# Fitting an antibody to a RelE/ParE family toxin

The target is a RelE/ParE family toxin from a type II toxin-antitoxin system in Flavobacteriaceae. Its binding site is mostly helical, with a little strand and loop, and mixes hydrophobic side chains with charged ones.

Target sequence: MSFLMKFSNESKLDLIEANTYYLAVSQELSAKFKLDVSETIDRITMNPEHFLKRYRHIKIVFTKVFPFGVHYLVEGDTVFIQRIMHQKRLYQ

Starting antibody Fv: VH: QVQLVQSGAEVKKPGASVKVSCKASGYLEIDAAINWMRQAPGQGLEWMGWINPGTGKTKYADKFQGRVTFTLDTSISTAYMELSRLRSDDTAVYYCAREKLLMFAFDYWGQGTLVTVSS VL: DVVMTQSPLSLPVTLGQPASISCRSSQSFSDEASKLAIHWYLQKPGQSPQLLIYKLSKRASGVPDRFSGSGSGTDFTLKISRVEAEDVGVYYCMQTLYSPYTFGQGTKLEIK

This is the structural model for those sequences.
Amino acid sequence: MSFLMKFSNESKLDLIEANTYYLAVSQELSAKFKLDVSETIDRITMNPEHFLKRYRHIKIVFTKVFPFGVHYLVEGDTVFIQRIMHQKRLYQ
Amino acid sequence: QVQLVQSGAEVKKPGASVKVSCKASGYLEIDAAINWMRQAPGQGLEWMGWINPGTGKTKYADKFQGRVTFTLDTSISTAYMELSRLRSDDTAVYYCAREKLLMFAFDYWGQGTLVTVSS
Amino acid sequence: DVVMTQSPLSLPVTLGQPASISCRSSQSFSDEASKLAIHWYLQKPGQSPQLLIYKLSKRASGVPDRFSGSGSGTDFTLKISRVEAEDVGVYYCMQTLYSPYTFGQGTKLEIK
Repeated sequence: MSFLMKFSNESKLDLIEANTYYLAVSQELSAKFKLDVSETIDRITMNPEHFLKRYRHIKIVFTKVFPFGVHYLVEGDTVFIQRIMHQKRLYQ
Repeated sequence: QVQLVQSGAEVKKPGASVKVSCKASGYLEIDAAINWMRQAPGQGLEWMGWINPGTGKTKYADKFQGRVTFTLDTSISTAYMELSRLRSDDTAVYYCAREKLLMFAFDYWGQGTLVTVSS
Repeated sequence: DVVMTQSPLSLPVTLGQPASISCRSSQSFSDEASKLAIHWYLQKPGQSPQLLIYKLSKRASGVPDRFSGSGSGTDFTLKISRVEAEDVGVYYCMQTLYSPYTFGQGTKLEIK
């Protein structure tokens, strides 16, 4: 069974901001971006302990096509999505 | 649990306008778009567009561009669809539905609002 | 507009038998992300549509595991391994990759 999943308010805003950028290009690009993020989260919730820890129990898994990292932590049976950040923002 | 409650049935004459409401239980969440569909009697489903409560942005299907307007009243967690210059072939059940972030599909639908356009 | 063509339009089935519904698109959903923009709804008699399958193959909450979705490119399939009386209604496929979002014309499933 896969883990439960919840978004932080910050991660919802991250996603809305990124999607707004891609939607300004086209509906198709926006849809592909959101699907890439969704598939990344599916991989996390199927096996959240598979991925390496980065900082204070937070793990990061990158989307396959778009340049974003999904930051999450696990408590009990639930994955908490903390941030969805463009790769360039990780070095700031 | 999420519930979308729509306004009651309407009878309109050709040339008039109709405004259908869609009230969400609790908040209009920033991570969920409200989509509007219609279904003519005995026919299939037709997408009309969406409104995003988080950004206020709208998308209208080209067929309805210029005749339909989606609005929000966040203070009462209600979305509205207004369709103008009504014709008899606008007779349909109108639905609102929630498109949850990253779901891409409509997981909760309102009960539908029958709009009848007749002379 | 992307046209979604369902086959068959009428599907009489004996209780307990399998059923299969085809949905064909006028545009290709060729990459792995694109095909996840295919979804299925069931509209039972007198009810609003309800989500059945989303992102090609994921069952919505409460949907029995006898329902499955698959496909790629232009061809998509909803399968019911054993039809039950509660499965009666009209099934719609939908795509959400291209604007406007479009539905198939519907497949009416009936118990014969």

Every structure and binding effect described here is a computed prediction, not a measurement. Antibody residues are labelled heavy or light and numbered sequentially along each chain. Each round makes one swap in the baseline, the best design so far.

## CDR-L1 and CDR-H3

The predicted bottom line on light E32R is improved binding. The glutamate has no steady partner, whereas arginine forms a salt bridge with target E39 and lies against target K64. The new pairing seems to outweigh the cost of a like charge nearby, and light R32 joins the baseline.

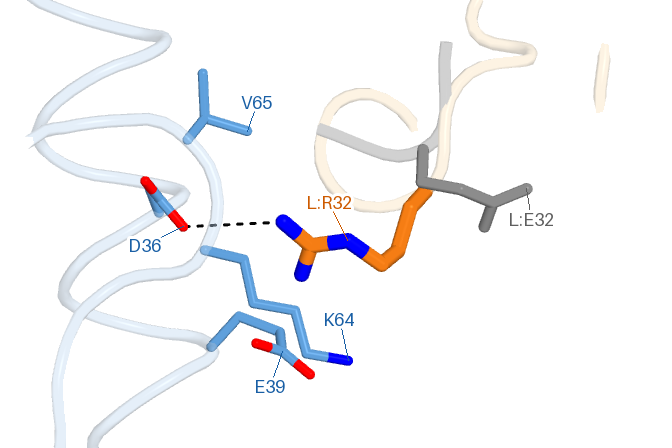
Light E32R, with the old side chain in gray, the new one in orange, and target D36, E39, K64 and V65 in blue. Each close-up shows one of several predicted models, with close polar atoms joined by dashes; the discussion ignores those that don't recur across predictions.

With heavy F104L, the complex is expected to be more stable. Leucine keeps the ring's contacts with target K34 and L35 and trades S38 for A31. Light L36 and light K55 also settle against target L35, although heavy D31 loses its salt bridge to target K12. The smaller side chain may let its neighbours fit the helix better, and it is carried forward.

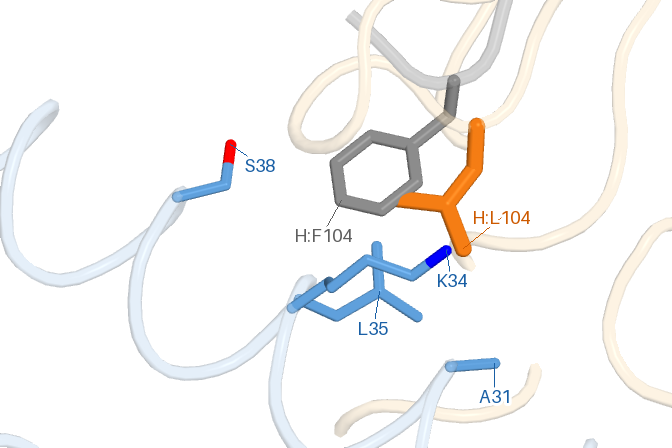
Heavy F104L beside target A31, K34, L35 and S38.

If heavy L102F goes ahead, the baseline remains the better predicted binder. Leucine nestles among target F7, L15, K34 and V37. Phenylalanine keeps the backbone hydrogen bond to target S38 but rests only against M5 and F7, suggesting that the ring cannot fit the same hollow.

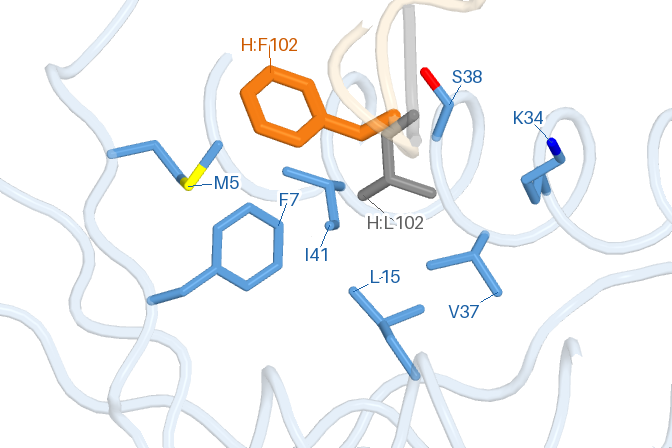
Heavy L102F among target M5, F7, L15, K34, V37 and S38.

Next comes light A33L, and what follows is stronger predicted binding. Alanine only grazes target L35, while leucine reaches across K32, L35, D36 and V65. Next door, light R32 gains a salt bridge to target D36. Filling this space with a larger nonpolar group probably explains the gain, and the swap is kept.

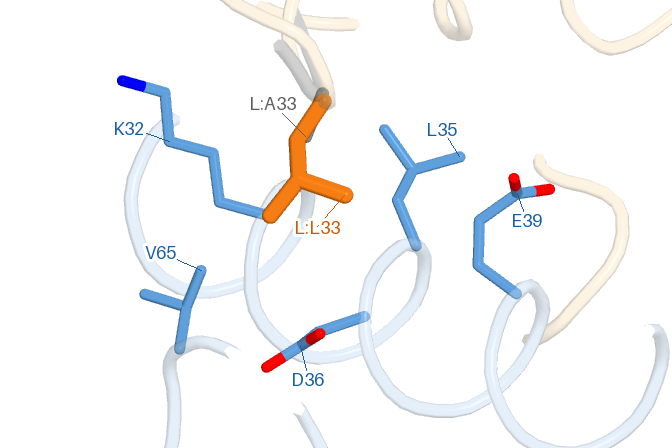
Light A33L with target K32, L35, D36, E39 and V65.

## CDR-H2 and CDR-H1

Heavy K57N leaves predicted binding about the same. Lysine merely brushes target T20, and asparagine finds no lasting contact, so there seems little to lose. Here, as in any tie, the baseline stays.

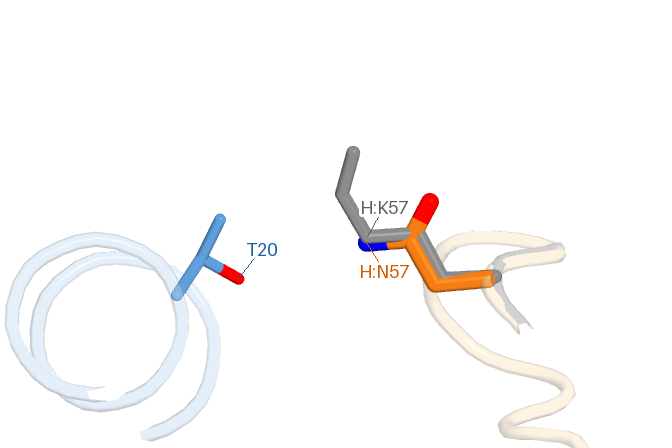
Heavy K57N near target T20.

The verdict on heavy K57L is essentially unchanged computed binding. Leucine skims target T20 just as lysine does, so a hydrophobic side chain apparently finds little to bury here.

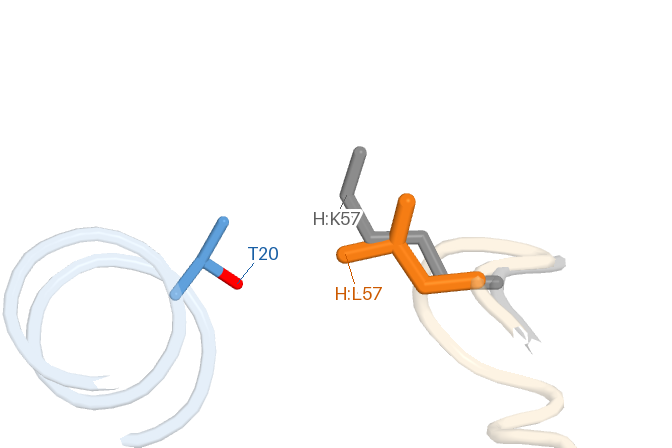
Heavy K57L near target T20.

Assuming the antibody takes on heavy I30V, the modelled complex is about as stable as before. Isoleucine touches target K12, L13 and I16. Valine, a carbon smaller, lets go of L13, a contact that appears dispensable.

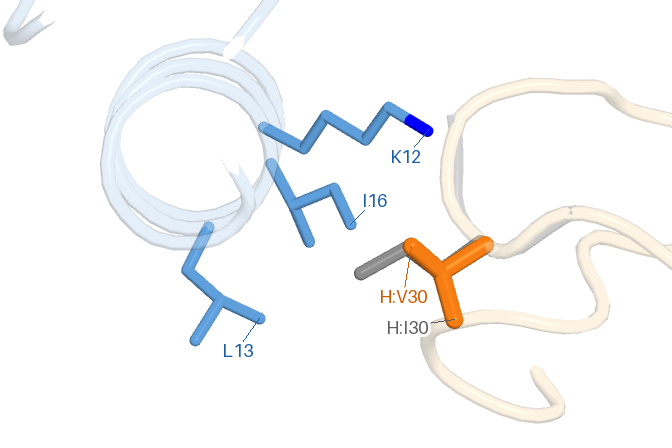
Heavy I30V with target K12, L13 and I16.

## Around the target's charged helix

Put light D31Y in, and the baseline is predicted to bind better than the variant. Aspartate forms a salt bridge with target K32, which tyrosine hardly reaches. Light R32 also loses its bridge to target D36, and light L33 slips off target K32 and V65. The aspartate may therefore help position the whole loop.

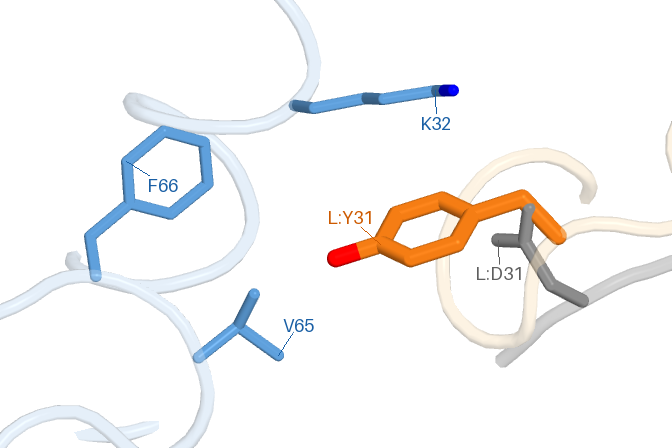
Light D31Y beside target K32, V65 and F66.

The antibody is changed by heavy L101E, and predicted binding suffers. Leucine lies against target L15 and K34, but glutamate keeps only K34 and forms no salt bridge with it. The likely cost is a charge replacing a hydrophobic contact.

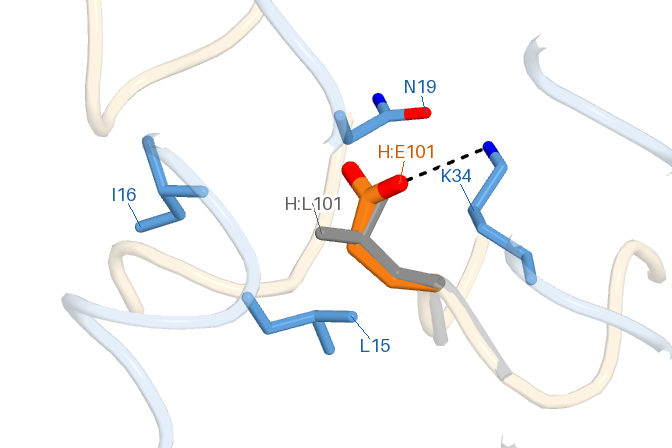
Heavy L101E with target L15, I16, N19 and K34.

Light K55H makes little difference to computed binding. Histidine stays against target L35 but gives up lysine's hydrogen bond to S38 and salt bridges to E39 and D42. Shifts elsewhere may compensate: light R32 picks up a bridge to target E39, and light L97 gains a backbone hydrogen bond with target E28.

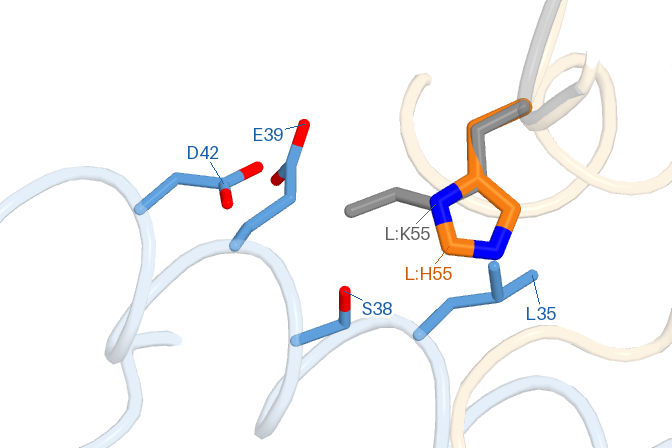
Light K55H facing target L35, S38, E39 and D42.

## CDR-L3 and its neighbouring loops

For light Y98S, the predicted result is binding much as before. Tyrosine leans on target E28, while serine makes only glancing contact with Q27 and E28. A hydrogen bond to target Q27 passes from light T96 to light Y101. The aromatic ring does not seem essential.

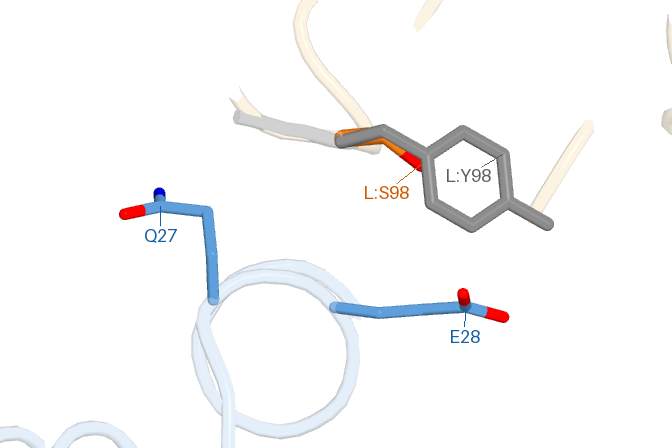
Light Y98S near target Q27 and E28.

Given heavy L102I, the complex is expected to be about equally stable. Isoleucine loses target K34 and V37 but retains F7, L15 and the backbone bond to S38. Phenylalanine at this position loses target L15, so reaching that residue may be what separates the swaps.

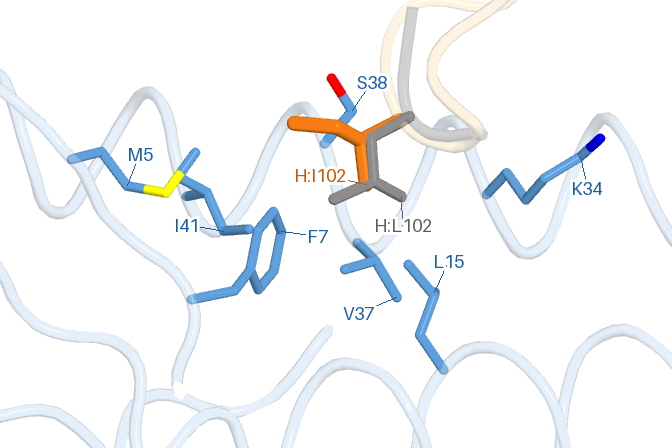
Heavy L102I among target F7, L15, K34, V37 and S38.

If light R32F is made, the variant roughly matches the baseline in predicted binding. Phenylalanine gives up the salt bridge to target D36, stays against K64 and adds V65. Nonpolar contact with this target loop can apparently stand in for the charge pair.

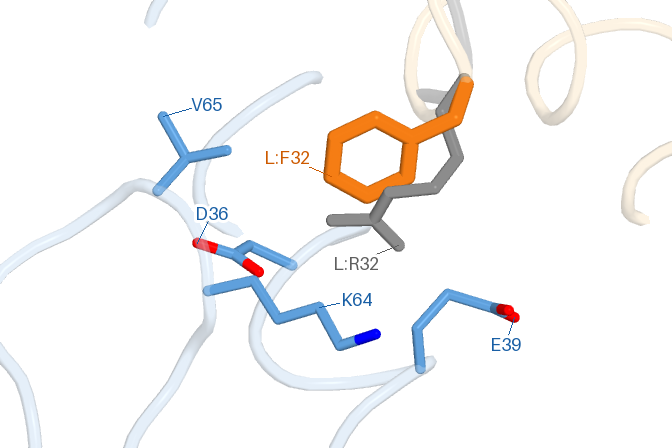
Light R32F with target D36, E39, K64 and V65.

The next round brings light S99T, with no net effect on modelled binding. Both side chains sit against target Q27. Light Y101 gains a hydrogen bond to that glutamine, without evident benefit.

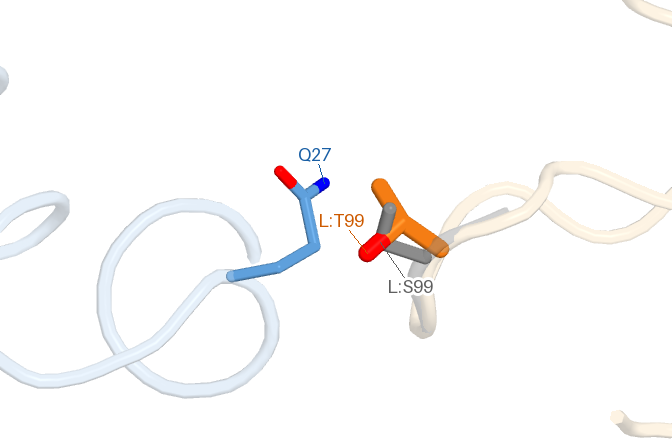
Light S99T beside target Q27.

Light Y98R leaves predicted binding about where it is. Arginine preserves the contact with target E28 and adds a salt bridge to it, while light T96 loses its backbone bond to target Q27. These changes may cancel, or the position may simply matter little, as serine also suggests.

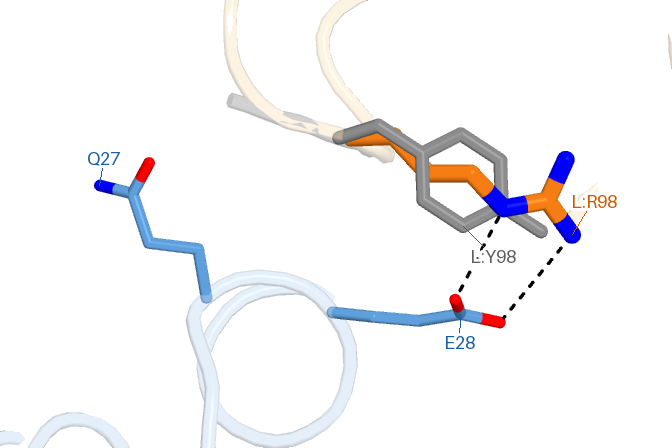
Light Y98R near target Q27 and E28.

## Beside target L35 and L15

The bottom line on light L33K is poorer predicted binding. Lysine forms salt bridges with target D36 and E39 but abandons leucine's contacts with K32, L35 and V65. Light R32 and light K55 lose their own bridges to target D36 and E39, respectively, and heavy L102 loses its backbone bond to target S38. The lysine seems to sacrifice packing to compete for partners already taken.

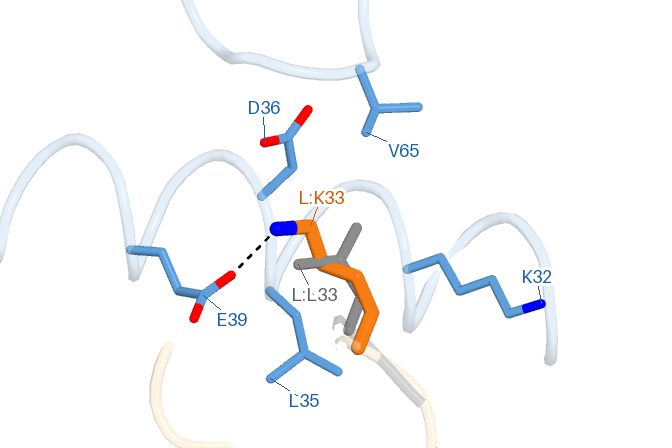
Light L33K with target K32, L35, D36, E39 and V65.

Assuming the antibody acquires heavy L101I, the computed complex is about as stable as before. Isoleucine holds on to target L15 and K34 and also touches N19. Unlike glutamate, it preserves the hydrophobic contact with L15, which probably explains why it is tolerated.

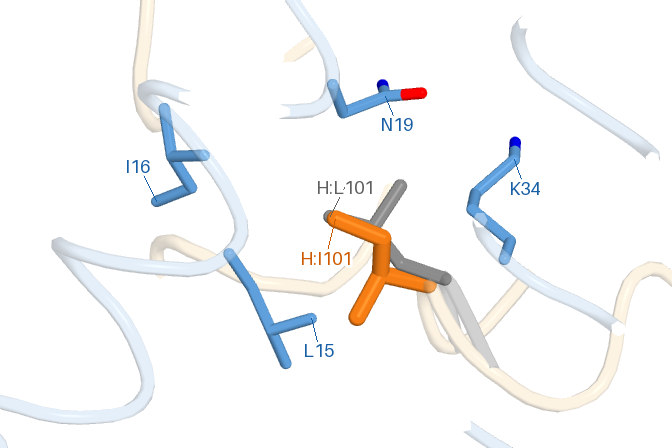
Heavy L101I with target L15, I16, N19 and K34.

## The whole interface

The best design overall carries light E32R, heavy F104L and light A33L. It is predicted to bind far better than the start, and its interface is modelled with confidence.

Final antibody Fv: VH: QVQLVQSGAEVKKPGASVKVSCKASGYLEIDAAINWMRQAPGQGLEWMGWINPGTGKTKYADKFQGRVTFTLDTSISTAYMELSRLRSDDTAVYYCAREKLLMLAFDYWGQGTLVTVSS VL: DVVMTQSPLSLPVTLGQPASISCRSSQSFSDRLSKLAIHWYLQKPGQSPQLLIYKLSKRASGVPDRFSGSGSGTDFTLKISRVEAEDVGVYYCMQTLYSPYTFGQGTKLEIK

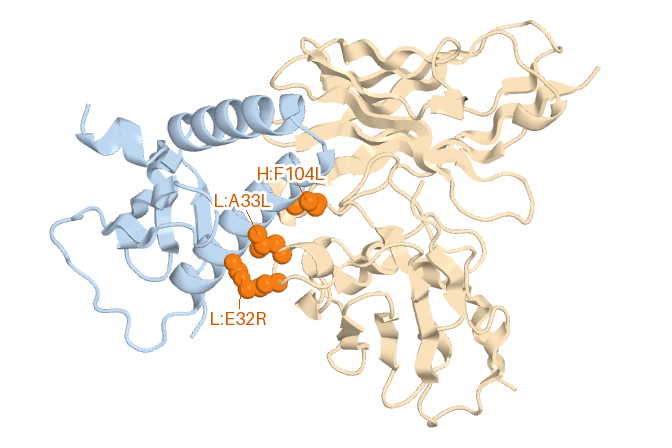
The final complex, with the target in pale blue, the antibody in pale orange, and the side chains that differ from the start as orange spheres.

So what does this toxin want from a binder? The predictions favor medium-sized aliphatic side chains over target F7, L15 and L35. That means leucine or isoleucine at heavy 101 and 102, and leucine at heavy 104 and light 33.

Around that core, they favor aspartate at light 31 to pair with target K32. At light 32, arginine is preferred to glutamate, and phenylalanine serves about as well as arginine. Heavy 30 and 57 and light 55, 98 and 99 tolerate the alternatives tried.

The predictions argue against phenylalanine at heavy 102 or 104, glutamate at heavy 101, tyrosine at light 31, and either alanine or lysine at light 33. On this surface, a new salt bridge looks like a poor trade when it displaces a well-fitted leucine.